# Shaping an antibody interface on a DUF1653 protein

A lysine on a loop of the DUF1653 domain-containing protein from Candidatus Chromulinivorax destructor offers a binder several kinds of chemistry at once: a charged tip, a hydrocarbon stem and an accessible backbone. The heavy chain of the starting antibody Fv surrounds this lysine, while the light chain meets another loop bearing a histidine and a proline.

Target sequence: MKAGDTYQHYKGGMYEIIAPVAHHSEDLSEMVVYKALYHAPGFGDNSVWVRPRAMFKESVVIDGKNVLRFKKVGSLSNNTPFVTNVVDAYAQAYGKTK

Starting antibody: VH: EVQLVESGGGLVQPGGSLRLSCAASGYDIKEHAIHWVRQAPGKGLEWVGYNDLDIGIINYNEKFKGRFTISSDKSKNTAYLQMNSLRAEDTAVYYCSREGIYYAFDYWGQGTLVTVSS VL: DIQMTQSPSSLSASVGDRVTITCRASQAISNNLAWYQQKPGKAPKLLIYSASTLHTGVPSRFSGSGSGTDFTLTISSLQPEDFATYYCQELYSLPFTFGQGTKVEIK

All structures and binding effects described here are inferred by computation, not observed in experiments. Residues are numbered sequentially along each chain, and each variant is compared with the parent sequence, the best design up to that point.

## The patch around Tyr10 and the edge at Tyr38

The first variant, heavy E31L, scores above the starting design. Glutamate forms a salt bridge with target Arg69, hydrogen bonds to Tyr10 and rests against Ile62. Leucine gives up the polar side-chain contacts but keeps a backbone hydrogen bond to Tyr10 and settles against Tyr10, Val60 and Ile62. Covering this largely nonpolar patch appears to be worth more than the charge pair. The mutation is carried forward.

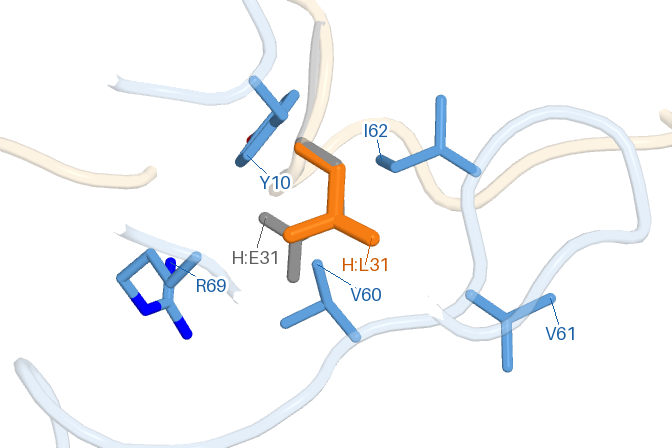
Heavy E31L near target Tyr10, Val60, Ile62 and Arg69, with the old binder overlaid on the new pose, the old side chain gray, the new one orange and target residues blue. Only one of the repeated predictions is pictured each time, with dashes for its possible hydrogen bonds; the discussion ignores those that don't recur across predictions.

Heavy Y103I scores below the parent sequence. The tyrosine spans target Tyr38 and Pro41, whereas isoleucine reaches only the proline. A compact, branched side chain probably lacks the breadth to cover both rings, and heavy Tyr103 stays.

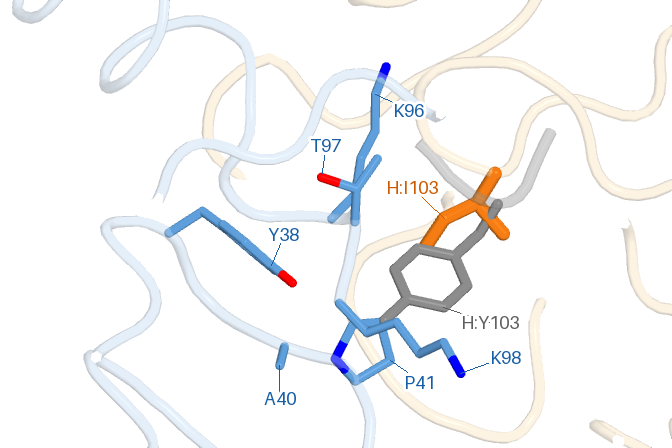
Heavy Y103I beside target Tyr38, Ala40 and Pro41.

Pairing heavy L31F + H32W gives a score below the parent's. Phenylalanine keeps the leucine's partners, and tryptophan adds target Ile62 to the histidine's contacts with Tyr10 and Lys11. The pose shifts, with gains that include a salt bridge from heavy Asp52 to target Lys11 and a hydrogen bond from heavy Tyr103 to target Tyr38. These contacts do not explain the decline, and neither mutation is kept.

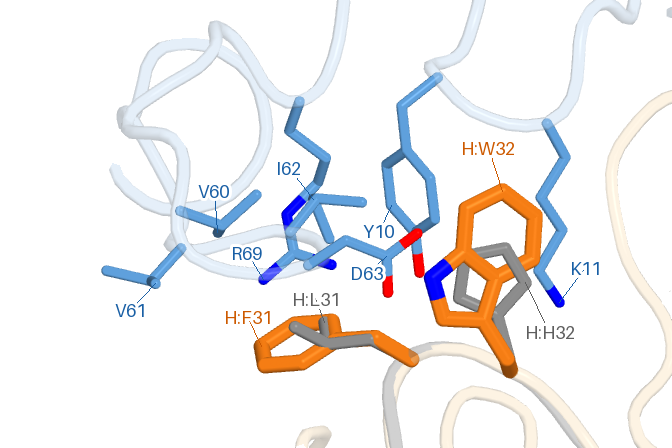
Heavy L31F + H32W with target Tyr10, Lys11, Val60 and Ile62.

## The heavy CDR3 backbone and the loop from His39 to Phe43

Heavy G100S scores far below the parent sequence. The glycine only grazes target Lys11; with serine, the position has no lasting contact and the antibody adopts a different pose. Glycine fits tight spaces and allows backbone angles that other residues disfavor, so its likely role is to shape this third complementarity-determining region (CDR3). It is retained.

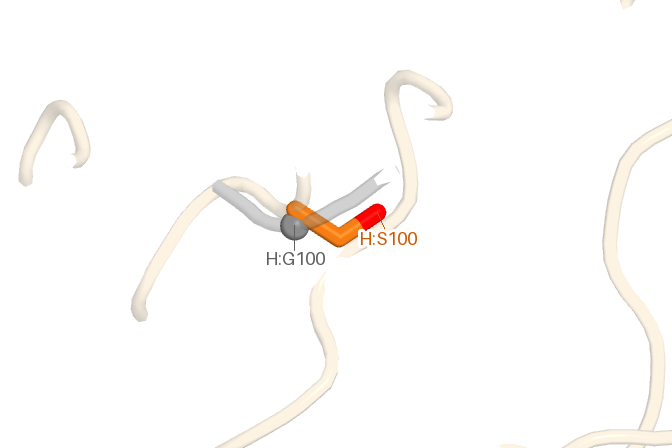
Heavy G100S, with the old binder overlaid on the new pose and no target residue near enough to draw.

With light Y92T, the score falls far below that of the parent. The backbone hydrogen bond to target His39 survives, but the packing against that histidine disappears. This suggests that the tyrosine's value lies in its broad ring, which threonine cannot replace. The mutation is dropped.

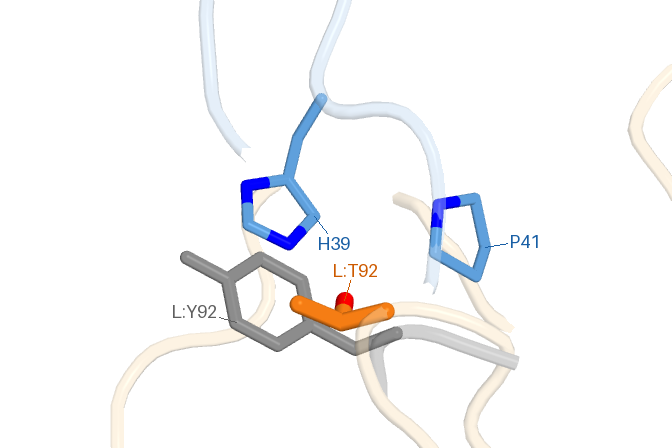
Light Y92T beside target His39 and Pro41.

Heavy I57N scores about level with the parent sequence. Isoleucine lies against target Phe43, while the polar asparagine hardly reaches it. Losing this contact seems to cost little, perhaps because heavy Ile55 also covers the same ring. The parent keeps its isoleucine.

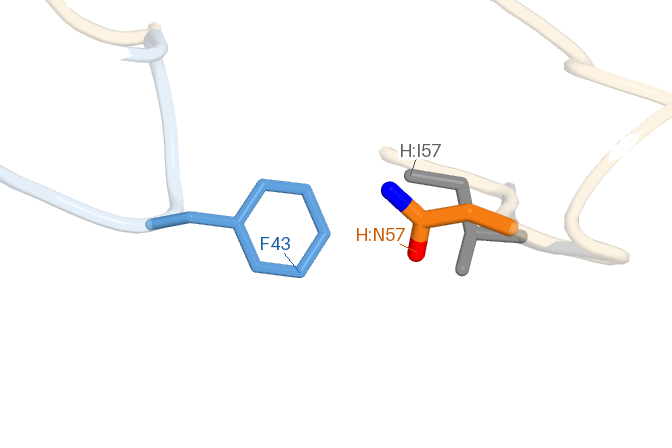
Heavy I57N next to target Phe43.

## Heavy CDR3 against Lys11, Gly12 and Asp63

The double mutation heavy R98K + Y102H scores far below the parent and is discarded. The antibody takes a different pose, in which lysine still makes the arginine's salt bridge with target Asp63. Histidine, however, holds no stable contact. The tyrosine it replaces pairs backbone to backbone with target Lys11, hydrogen bonds to the backbone of Gly12, and lies against Gly12 and Tyr94. That loss is a plausible cause, but this variant cannot separate the two mutations.

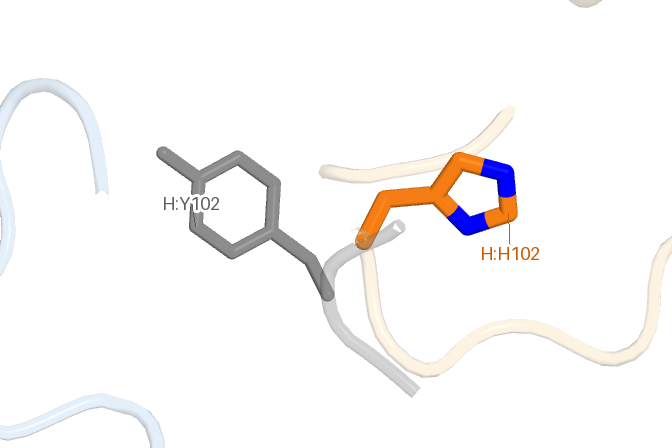
Heavy Y102H, with the old binder overlaid on the new pose and no target residue within drawing range.

Heavy Y102P also lands far below the parent sequence. Proline touches target Lys11, Val86 and Tyr90, but the hydrogen bonds to Lys11 and Gly12 vanish. It has no amide hydrogen and restricts the backbone, which probably disrupts the pairing. In the shifted pose, heavy Asp52 gains target Lys11 and heavy Asp54 gains target His9, while heavy Arg98 loses target Asp63 and heavy Ile55 leaves target Phe43. The parent is unchanged.

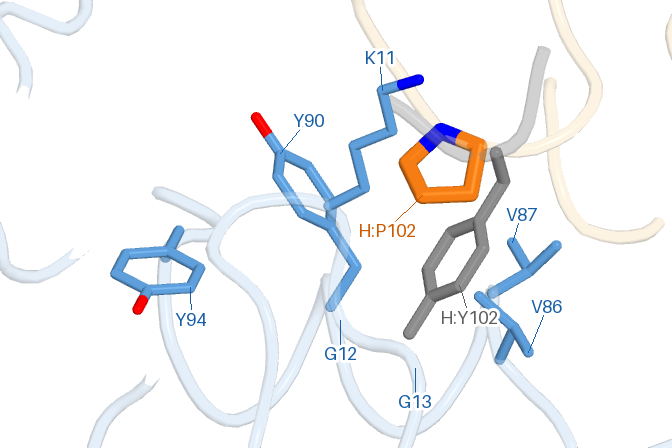
Heavy Y102P with target Lys11, Gly12, Val86, Tyr90 and Tyr94.

Heavy Y102W scores above the parent and is carried forward. Tryptophan preserves the backbone pairing with target Lys11 and the packing against Gly12. It gives up the hydrogen bond to Gly12 and, in this model, the contact with Tyr94, but extends over Gly13 and Tyr38. Glycines leave a strand's backbone exposed, and the broad indole ring seems well suited to that flat surface.

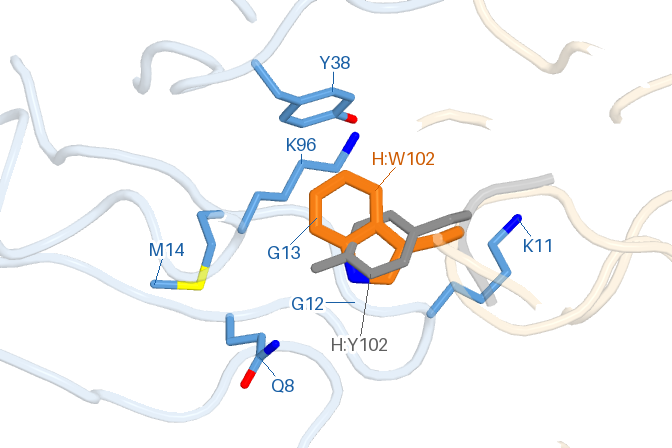
Heavy Y102W with target Lys11, Gly12, Gly13 and Tyr38.

At the same position, heavy W102Q scores below the new parent. Glutamine keeps the pairing with target Lys11, touches Gly12 and restores the hydrogen bond to its backbone, but leaves Gly13 and Tyr38. Ring coverage apparently matters more than the added hydrogen bond, and tryptophan stays.

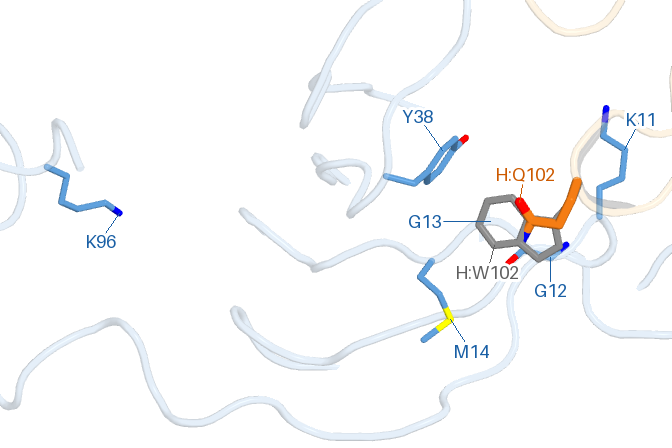
Heavy W102Q near target Lys11, Gly12, Gly13 and Tyr38.

On its own, heavy R98K puts the score far below the parent's. Arginine's salt bridge with target Asp63 is lost, and the lysine finds no steady partner. A new bridge between heavy Asp52 and target Lys11 does not compensate. Although lysine reaches Asp63 in the earlier double variant, arginine's longer, forked side chain probably holds it more reliably. Arginine remains.

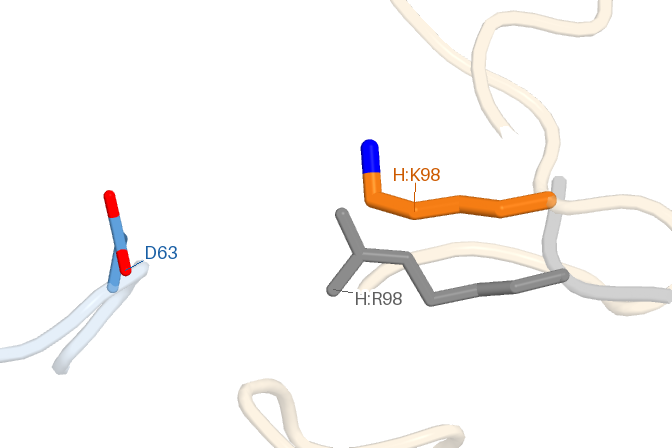
Heavy R98K and target Asp63.

## Heavy CDR2 and the rim of the site

Heavy D54T scores below the parent sequence and is set aside. In the parent, aspartate forms salt bridges with target Arg51 and Arg69; neutral threonine merely brushes Arg51. The likely cost is the loss of a negative charge facing these arginines.

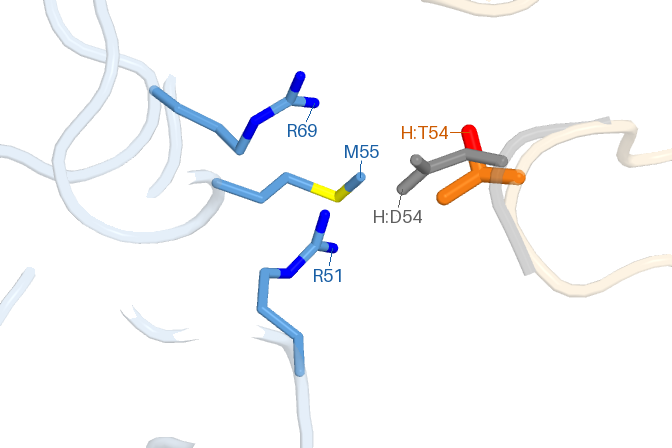
Heavy D54T with target Arg51, Met55 and Arg69.

Heavy I57F + light L91T scores above the parent, and both mutations are carried forward. Phenylalanine, like isoleucine, rests against target Phe43. Light position 91 only skims target Pro41 before and after, and light Tyr92 loses its backbone hydrogen bond to target His39. Contact between aromatic rings may help, as might a subtle change in the light-chain loop, but neither mutation can be credited alone.

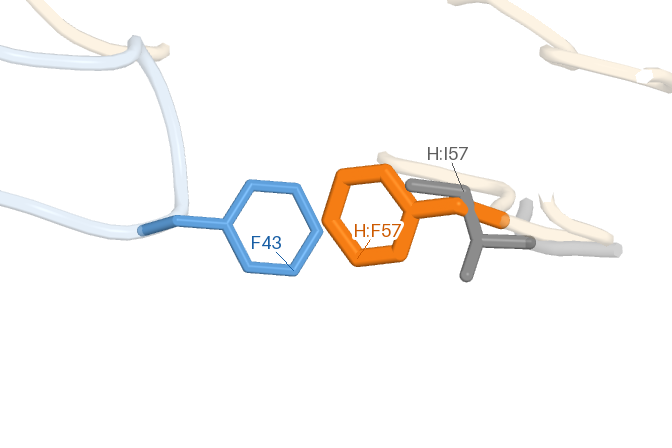
Heavy I57F beside target Phe43.

For heavy R98H + light N31F, the score is below the parent's. Histidine, shorter than arginine and mostly uncharged, loses the salt bridge with target Asp63. Light position 31 trades a glancing contact with target Gly95 for one with Ala89. The pose shifts, and heavy Tyr103 no longer lies against target Tyr38. The lost bridge echoes heavy R98K, though either mutation could contribute. Neither is kept.

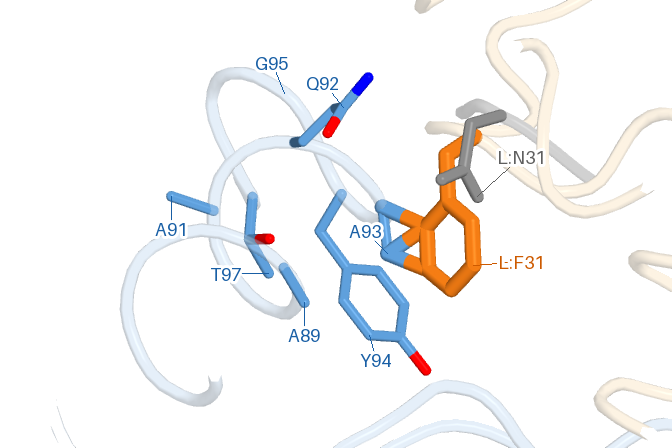
Light N31F near target Ala89, Gln92, Tyr94 and Gly95.

Heavy L31F + D54E scores below the parent sequence, which stays as it is. Phenylalanine again matches the leucine's contacts with target Tyr10, Val60 and Ile62. Glutamate keeps the bridges to target Arg51 and Arg69 and adds hydrogen bonds to His9 and Tyr10. The contacts do not account for the result; extra bulk or the cost of ordering a longer side chain may be involved.

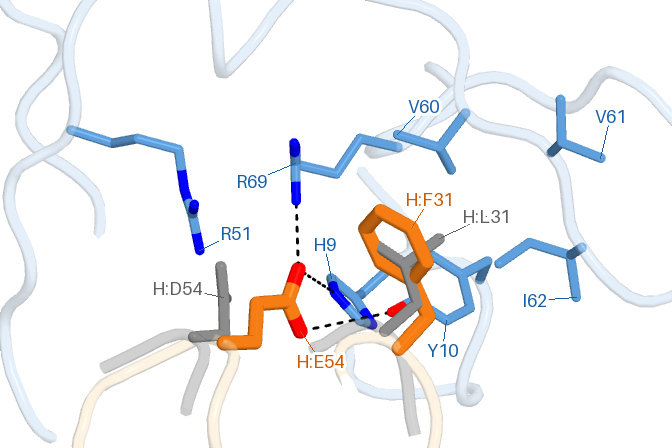
Heavy L31F + D54E with target His9, Tyr10, Arg51, Val60, Ile62 and Arg69.

## The whole interface

The best design combines heavy E31L + I57F + Y102W with light L91T. It scores far above the starting antibody, and its interface is predicted with confidence.

Final antibody: VH: EVQLVESGGGLVQPGGSLRLSCAASGYDIKLHAIHWVRQAPGKGLEWVGYNDLDIGFINYNEKFKGRFTISSDKSKNTAYLQMNSLRAEDTAVYYCSREGIWYAFDYWGQGTLVTVSS VL: DIQMTQSPSSLSASVGDRVTITCRASQAISNNLAWYQQKPGKAPKLLIYSASTLHTGVPSRFSGSGSGTDFTLTISSLQPEDFATYYCQETYSLPFTFGQGTKVEIK

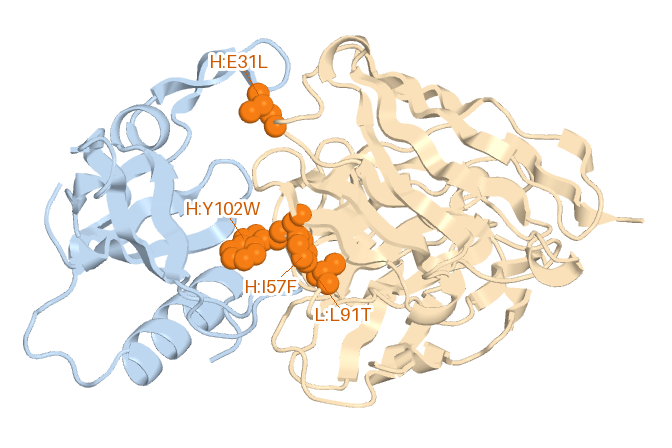
The final complex, with the target pale blue, the binder pale orange and side chains that differ from the start shown as orange spheres.

At the center of this site, the predictions favor a broad aromatic ring at heavy 102, with tryptophan the best of those tried, pairing its backbone with target Lys11 and covering Gly12, Gly13 and Tyr38. Nearby, they favor glycine at heavy 100, tyrosine at heavy 103 and arginine at heavy 98 opposite target Asp63. Heavy Glu99 and Ile101 also engage target Lys11, though no variant tests them.

Around this center, the preferred residues are leucine at heavy 31 on the nonpolar patch, aspartate at heavy 54 facing target Arg51 and Arg69, and tyrosine at light 92 against target His39. Heavy 57 is more tolerant, with phenylalanine favored when accompanied by light Thr91.

The predictions argue against replacing the rings at heavy 102, heavy 103 or light 92 with smaller side chains, restricting the heavy CDR3 backbone, removing the charge at heavy 54, or treating lysine as equivalent to arginine at heavy 98. Added bulk and extra hydrogen bonds do not by themselves improve predicted binding.